Varying an antibody Fv against bacterial acyl carrier protein

The surface of bacterial acyl carrier protein covered by this antibody Fv was mostly helical, with short stretches of loop, and mixed acidic side chains with hydrophobic and basic ones. All structures and outcomes described here came from a structure prediction model rather than from measurement, and real binding may differ.

Target sequence: MDRSQIYAKVAAIIANILKINEDTVTLDSSLESLGADSLNRVEFVIELEDAFGIEINDEDAEKLATVGQIVDYIERLVSAKQS

Starting Fv: VH: QVQLQQSGPRLVRPSQTLSLTCAISGDSITSSDVYWSWIRQSPSRGLEWLGRTSVNKYGSDDYAVSVKSRITVNPDTSRNQFTLQLNSVTPEDTALYYCARVFDDFFLGTDYIDYWGQGTLVTVSS VL: QSALTQPASVSGSPGQSITISCTGTSSDIRLLQLLSWYQQHPDKAPKVLLYEATKRPSGVSSRFSGSKSGNTASLTISGLQAEDQADYHCSSLDREEGQVFGGGTKLTVL

A model of the two together, with the target as the first chain:
Amino acid sequence: MDRSQIYAKVAAIIANILKINEDTVTLDSSLESLGADSLNRVEFVIELEDAFGIEINDEDAEKLATVGQIVDYIERLVSAKQS
Amino acid sequence: QVQLQQSGPRLVRPSQTLSLTCAISGDSITSSDVYWSWIRQSPSRGLEWLGRTSVNKYGSDDYAVSVKSRITVNPDTSRNQFTLQLNSVTPEDTALYYCARVFDDFFLGTDYIDYWGQGTLVTVSS
Amino acid sequence: QSALTQPASVSGSPGQSITISCTGTSSDIRLLQLLSWYQQHPDKAPKVLLYEATKRPSGVSSRFSGSKSGNTASLTISGLQAEDQADYHCSSLDREEGQVFGGGTKLTVL
């Protein structure tokens, strides 16, 4: 799965949870700047784990501020699963 | 040490507006990662969240569906307090009213009420 | 109509362990992720015991512990003491209803 496919999935998940247009999601966006609350964040982490078959620990999740950082993080985890 | 001190009337007539004030000490109403909430308690309905506000969280006002048409929660940064206004009250609004601070950290993904006011019993009666 | 269901009452003797359940009326897993527990003595305001179903804030006794399984969160009080006699409330967040509370559980210490 390449970076553009990861981004597309992430943007779709964000748009669905927040009930916003996917076009408003950019690599520089953060869930907080898009109007997300703590409930939305919990939902988002769960949906990401499901969509990509990964586990996101709390320490790492705290450091992910932007959509671009999230995409980079997922790309690393998906690659590492083959190790 | 955070303390929430409530004030307001104990008796309100039907159709009038219930107004309560929650004064904050040991913290600022502008503190990040918090909501300021009102909750009421009655024997028939138990604990019931009414609404919340925040100074620093955009789009932060939210109200329970059951009272949404009649309620406002307002911060007052100059007095370090927030208020509840509930319009057009009926005897069914008789309850013990609490103000509360809710810790809500977006990055940690956590939300809970960490401080409660002392409670104000409000009776709605003619 | 609460999205969270608690037993109306539980009882135990000093030194025993007791468990209070809080069950979501839907399979919405968000209810358990942000679930909190509050203790309320008569004529007093509630105070937080647990958050995120299992975590204790500073100053809360380790006799209070939490767990979750399926659609049910549980509060366990070990080494039951007379001062544990109180009402216990679970609470969580619902996307449509905002903050929701269980109906409360009265704990009697015999």
């Amino acid at each position: 799965m390449d970076r553009s496919q990861i981004y597309a999935k992430v943007a779709a998940i964000i748009a669905n949870i927040l009930k916003i247009n996917e076009d408003t999601v950019t690599l520089d966006s953060s869930l907080e700047s898009l109007g997300a609350d703590s409930l939305n964040r919990v939902e988002f982490v769960i949906e990401l784990e499901d969509a990509f078959g990964i586990e996101i620990n709390d320490e790492d999740a705290e450091k992910l501020a932007t959509v671009g950082q999230i995409v980079d993080y997922i790309e690393r985890l998906v690659s590492a699963k083959q190790s | 040490q955070v303390q929430l001190q409530q004030s307001g009337p104990r008796l309100v007539r039907p159709s009038q507006t219930l107004s309560l004030t929650c004064a904050i000490s040991g913290d600022s109403i502008t503190s990040s990662d918090v909501y300021w909430s009102w909750i009421r308690q009655s024997p028939s309905r138990g604990l019931e969240w009414l609404g919340r506000t925040s100074v620093n969280k955009y789009g932060s006002d939210d109200y329970a569906v059951s009272v949404k048409s009649r309620i406002t929660v307002n911060p007052d940064t100059s007095r370090n307090q927030f208020t509840l206004q509930l319009n057009s009250v009926t005897p069914e609004d008789t309850a013990l009213y609490y103000c509360a601070r809710v810790f809500d950290d977006f990055f940690l993904g956590t939300d809970y009420i960490d401080y409660w006011g002392q409670g104000t019993l409000v009776t709605v009666s003619s | 109509q609460s999205a969270l269901t608690q037993p109306a009452s539980v009882s135990g003797s000093p030194g025993q362990s007791i468990t209070i359940s809080c069950t979501g009326t839907s399979s919405d897993i968000r209810l358990l992720q942000l679930l909190s527990w509050y203790q309320q003595h008569p004529d007093k305001a509630p105070k937080v015991l647990l958050y995120e179903a299992t975590k204790r804030p500073s100053g809360v006794s380790s006799r209070f512990s939490g767990s979750k399984s399926g659609n049910t969160a549980s509060l366990t009080i070990s080494g039951l003491q007379a001062e544990d006699q109180a009402d216990y409330h679970c609470s969580s967040l619902d996307r449509e209803e905002g903050q929701v509370f269980g109906g409360g559980t009265k704990l009697t210490v015999l």

HC and LC mark residues of the antibody's heavy and light chains, numbered sequentially along each chain rather than by an antibody scheme. Each step made one swap in the parent sequence, meaning the best design up to that point, and was compared with it.

The first step was LC Leu34→Asp, in CDR-L1. The model could not place the starting Fv reliably on the target, so the leucine had no assignable partners. The swap was predicted to weaken binding and was dropped. The variant's placement was also uncertain, leaving no contacts to explain the result.

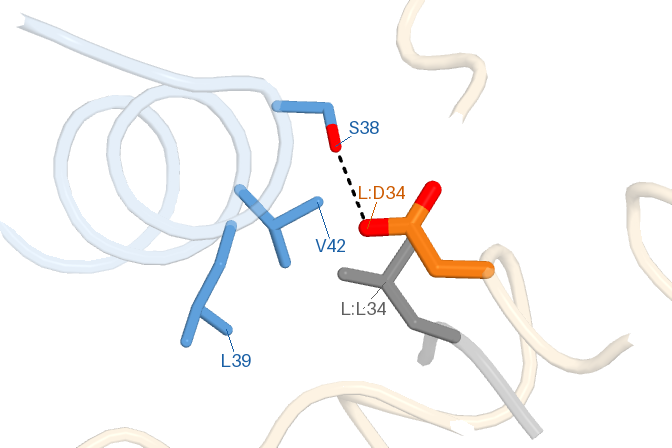
LC Leu34→Asp is shown with the old side chain in gray, the new one in orange, and target Ser38, Leu39 and Val42 in blue. Throughout, dashed lines are the polar contacts of just the one model drawn; the discussion ignores those that don't recur across predictions.

HC Phe106→Asp replaced an aromatic residue of CDR-H3, its contacts likewise undefined, with a small acid. Computed binding stayed about level, and the parent sequence was retained. With neither design docked convincingly, this said little about what the position needed.

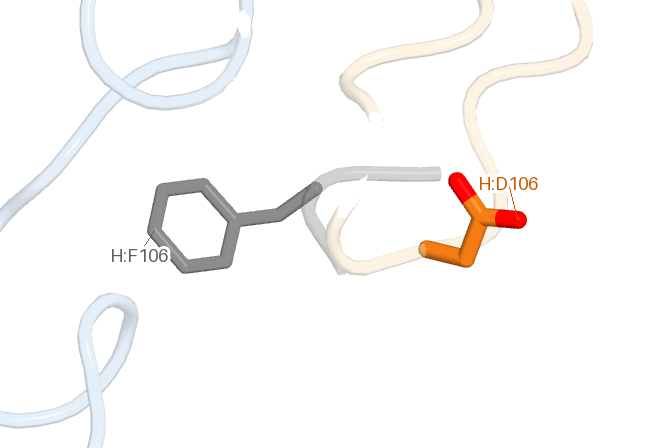
HC Phe106→Asp is shown with the old binder laid onto the new pose.

Farther along that loop, HC Thr110→His exchanged a threonine with no known partners for a larger ring. The variant came out behind in the prediction. It still lacked a dependable binding mode, so the cause remained unclear.

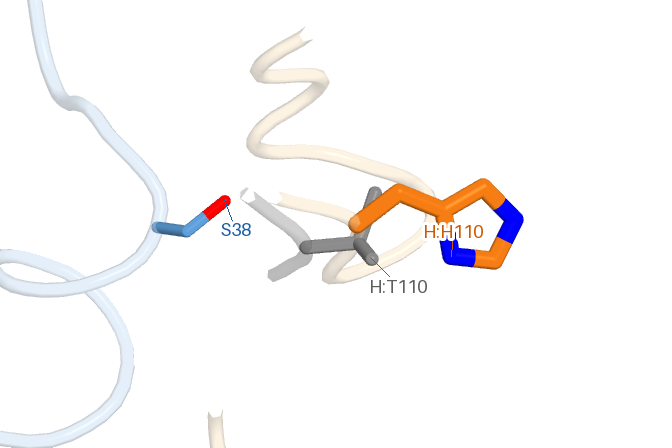
HC Thr110→His appears beside target Ser38, with the old binder superimposed on the new pose.

HC Leu108→Thr put a smaller, more polar residue into CDR-H3, where the leucine's contacts were unresolved. Computed binding went up, and this variant became the parent sequence. The Fv now had a defined position, with HC Thr108 lightly brushing target Arg41 and Glu62. A compact, neutral side chain may have suited those charged neighbors better than a bulky hydrocarbon, though such faint contacts suggested that loop shape also mattered.

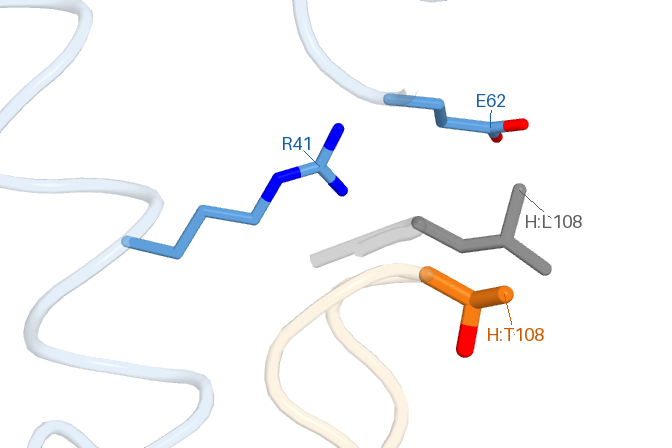
HC Leu108→Thr is drawn with target Arg41 and Glu62.

HC Thr108→Glu then placed a negative charge where the threonine had grazed target Arg41 and Glu62. The prediction put this variant behind, and threonine stayed. The model also lost its hold on where the Fv sat. Glutamate can pair with arginine, but repulsion from target Glu62, or the extra length, may have outweighed that attraction.

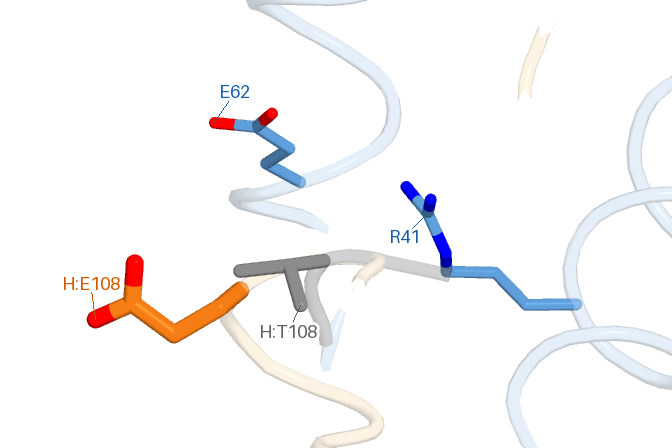
HC Thr108→Glu is shown near target Arg41 and Glu62.

In CDR-H1, HC Tyr35→Asn removed a ring that made only glancing contact with target Asp37. Computed binding went down, so the tyrosine was kept. No trustworthy complex emerged with asparagine. The ring may have supported the neighboring antibody loops, a role its light contact with the target would not reveal.

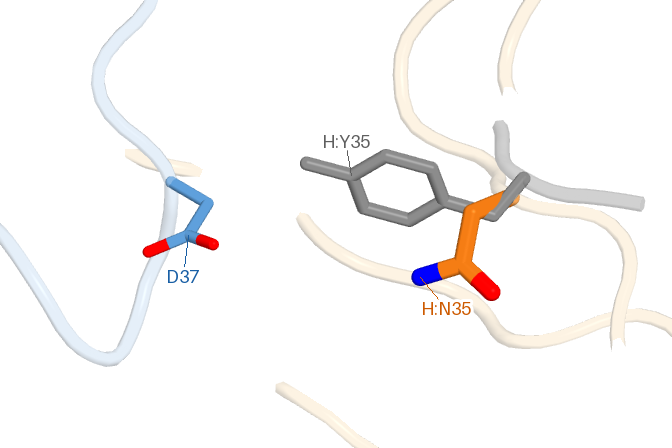
HC Tyr35→Asn is pictured with target Asp37.

The next step, HC Thr110→Asp, changed a residue lying just within reach of target Ser38. It was predicted to weaken binding and was set aside. The aspartate did form a backbone hydrogen bond with that serine, but bringing another carboxylate toward an acidic surface plausibly cost more than the bond returned.

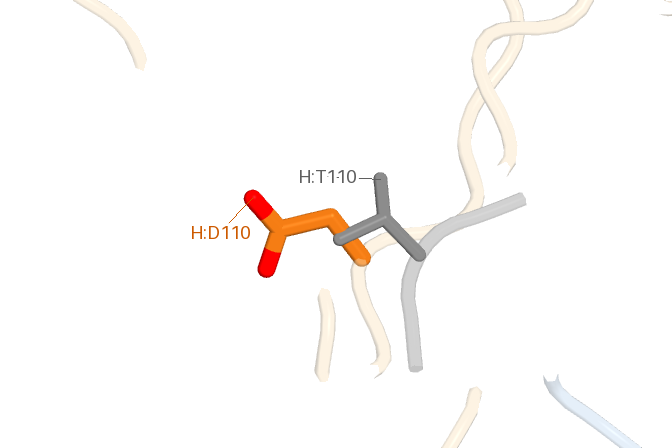
HC Thr110→Asp is shown in close-up.

HC Thr108→Asp introduced the shorter of the two acids at the threonine's loose contact with target Arg41 and Glu62. The parent sequence stayed ahead in the prediction, and the variant could not be placed with confidence. Since aspartate is close to threonine in size, charge now seemed a likelier problem for the acids than length alone.

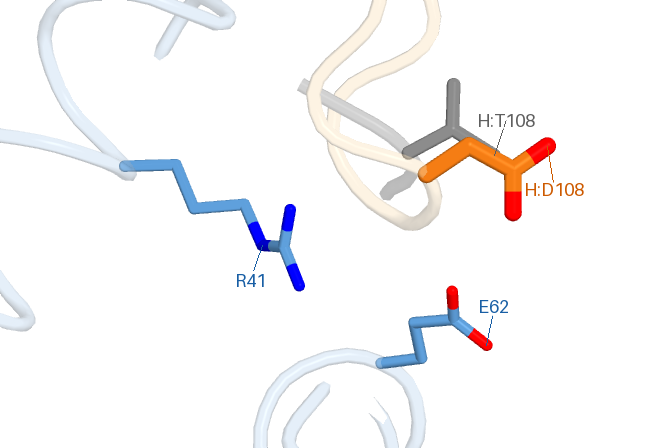
HC Thr108→Asp appears with target Arg41 and Glu62.

LC Leu34→Tyr enlarged a side chain that, in the current parent sequence, rested against target Ser38, Leu39 and Val42. Computed binding fell sharply, and leucine was retained. With tyrosine there was no longer a reliable docking arrangement. Leucine probably matched this small, largely hydrophobic patch in both size and character, whereas tyrosine was too bulky and the earlier aspartate too short and polar.

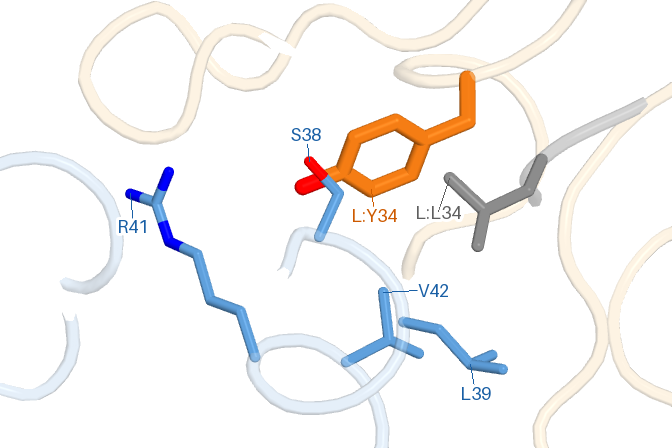
LC Leu34→Tyr is drawn among target Ser38, Leu39, Arg41 and Val42.

HC Gly109→Ala added a methyl group to a CDR-H3 residue that only skimmed target Ser38 and Arg41. The variant came out far ahead in the prediction and became the parent sequence, carrying HC Thr108 with it. The alanine settled against target Arg41. Elsewhere, HC Phe106 gained packing with target Glu32, and LC Arg30 with target Leu39. Alanine allows fewer backbone conformations than glycine, so it may have steadied the loop as well as filling a small gap.

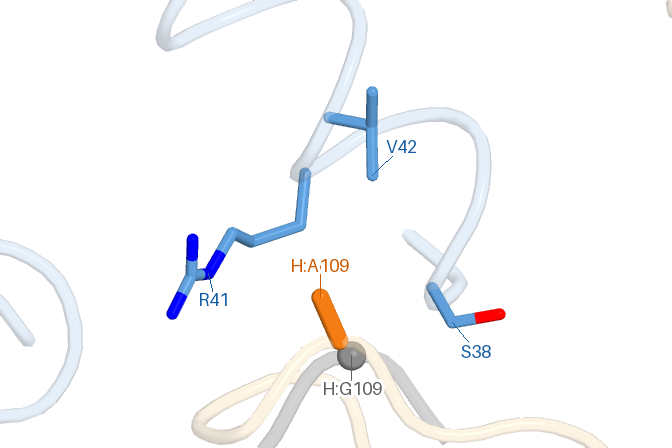
HC Gly109→Ala is shown with target Ser38, Arg41 and Val42.

On this background, HC Thr110→His was applied to a threonine still in marginal contact with target Ser38. The swap was predicted to weaken binding and was not kept. Both HC His110 and HC Asp105 gained backbone hydrogen bonds to that serine, so the contacts did not explain the loss. Together with the aspartate result, it hinted that the loop favored threonine's small, branched shape.

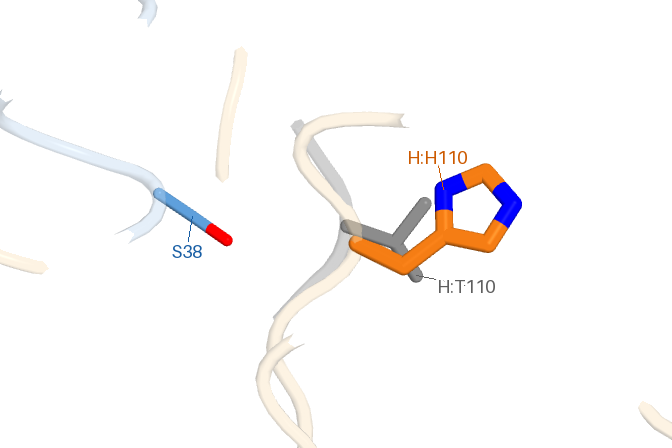
HC Thr110→His is pictured next to target Ser38.

HC Phe106→Asn replaced a ring that lay against target Leu31, Glu32, Ala36 and Arg41, in a residue that also made a backbone hydrogen bond to that arginine. Computed binding dropped steeply, and the swap was discarded. Asparagine contacted target Ala36, Asp37 and Arg41 and hydrogen-bonded to the Asp37 backbone. HC Asp105 and Thr110 gained backbone bonds to target Ser38, while HC Phe107 shifted from target Glu32 to Glu62 and HC Ala109 lost its packing against target Arg41. The added polar bonds apparently could not make up for the lost nonpolar fit.

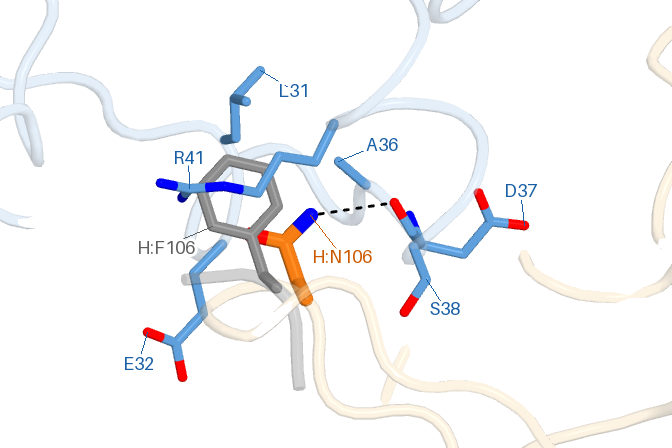
HC Phe106→Asn is drawn with target Leu31, Glu32, Ala36, Asp37, Ser38 and Arg41.

HC Phe106→Gly removed that same side chain from target Leu31, Glu32, Ala36 and Arg41 altogether. This variant finished far behind the parent sequence in the prediction. Glycine made only faint contact with target Ala36, Asp37, Ser38 and Arg41, and HC Phe107 lost its backbone hydrogen bond to the arginine. A close approach of like charges, HC Asp33 and target Glu32, also disappeared, but any relief was probably outweighed by lost packing and a looser loop.

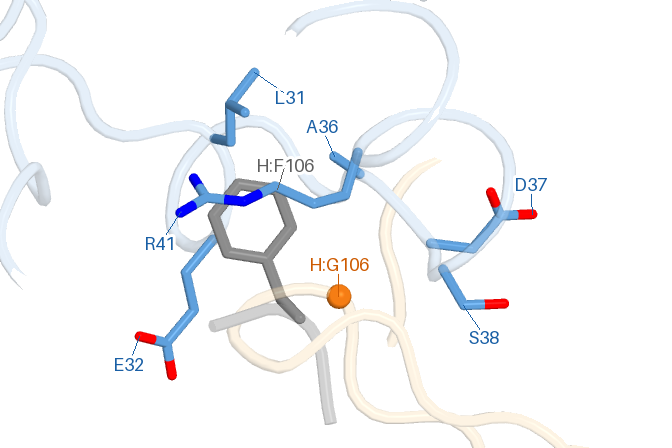
HC Phe106→Gly appears among target Leu31, Glu32, Ala36, Asp37, Ser38 and Arg41.

Next door, HC Phe107→Trp enlarged a residue that leaned on target Glu32 and Ala65 and shared a backbone hydrogen bond with target Arg41. Computed binding went down, leaving the parent sequence unchanged. Tryptophan preserved those contacts and added a hydrogen bond to target Glu32, but LC Arg30 no longer packed against target Leu39. Accommodating the larger ring may have disturbed the fit elsewhere.

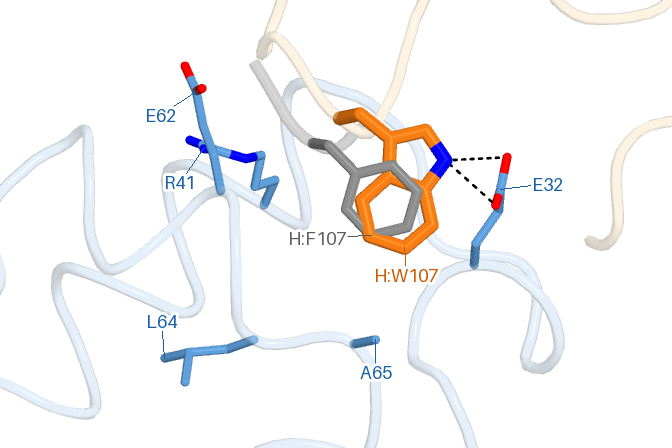
HC Phe107→Trp is shown with target Glu32, Arg41, Glu62, Leu64 and Ala65.

HC Phe107→Leu substituted a smaller aliphatic side chain for the ring touching target Glu32 and Ala65. The swap was predicted to strengthen binding and joined the parent sequence. Leucine kept the backbone bond to target Arg41 and the packing against target Ala65, while lying against target Glu62 instead of Glu32. The ranking of leucine over phenylalanine over tryptophan suggested a site with limited room for hydrophobic bulk.

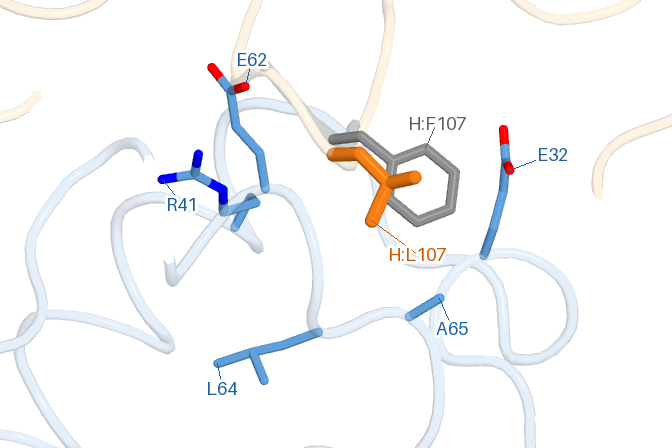
HC Phe107→Leu is shown with target Glu32, Arg41, Glu62, Leu64 and Ala65.

HC Phe106→His put a smaller, polar ring where phenylalanine now nestled against target Leu31, Ala36, Arg41 and Phe44. Histidine came out behind in the prediction and was not adopted. It contacted target Glu32, Ala36 and Asp37 and made a backbone hydrogen bond to target Arg41. HC Asp104 gained packing with target Asp37, and HC Asp105 and Thr110 gained backbone bonds to target Ser38. Giving up the hydrophobic contact with target Leu31 and Phe44 was the likely cost.

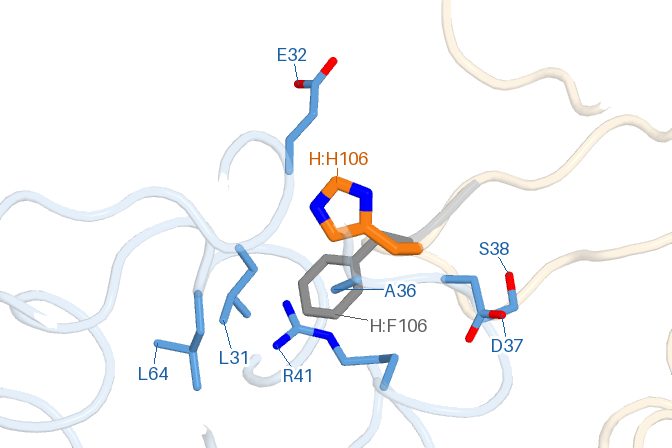
HC Phe106→His is drawn with target Leu31, Glu32, Ala36, Asp37, Ser38, Arg41 and Leu64.

The best design of the series carried HC Phe107→Leu/Leu108→Thr/Gly109→Ala. It came out far ahead of the start in the prediction, with a confidently modelled interface.

Final Fv: VH: QVQLQQSGPRLVRPSQTLSLTCAISGDSITSSDVYWSWIRQSPSRGLEWLGRTSVNKYGSDDYAVSVKSRITVNPDTSRNQFTLQLNSVTPEDTALYYCARVFDDFLTATDYIDYWGQGTLVTVSS VL: QSALTQPASVSGSPGQSITISCTGTSSDIRLLQLLSWYQQHPDKAPKVLLYEATKRPSGVSSRFSGSKSGNTASLTISGLQAEDQADYHCSSLDREEGQVFGGGTKLTVL

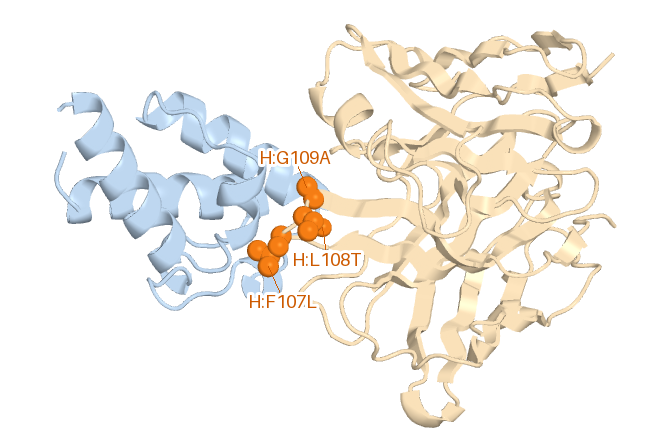
The whole final complex is shown with the target in pale blue, the binder in pale orange, and the side chains from HC Phe107→Leu/Leu108→Thr/Gly109→Ala as orange spheres.

Against this target, the predictions favored a CDR-H3 fitted closely around target Arg41. That meant a hydrophobic ring at HC 106 reaching target Leu31 and Phe44, a medium aliphatic residue at HC 107 against target Glu62 and Ala65, a small neutral residue at HC 108, and alanine rather than glycine at HC 109. They also favored keeping threonine at HC 110, tyrosine at HC 35 beside target Asp37, and leucine at LC 34 on the patch formed by target Leu39 and Val42, which LC Gln33 and Leu93 helped cover.

Around that core, the modelled complex met the target's acids with basic side chains. HC Arg52 formed a salt bridge with target Asp37, HC Lys57 with target Glu32, and LC Arg30 and Arg95 with target Glu43, while HC Asp104 hydrogen-bonded to target Ser38. No swap tested these positions, so their individual worth remained unknown.

The predictions disfavored acids at HC 108, HC 110 and LC 34, added bulk at HC 107, HC 110 and LC 34, and, once the Fv had a defined position, polar or tiny residues at HC 106. Several variants gained hydrogen bonds and still lost computed binding, so an added bond was a poorer guide on this surface than well-sized nonpolar packing.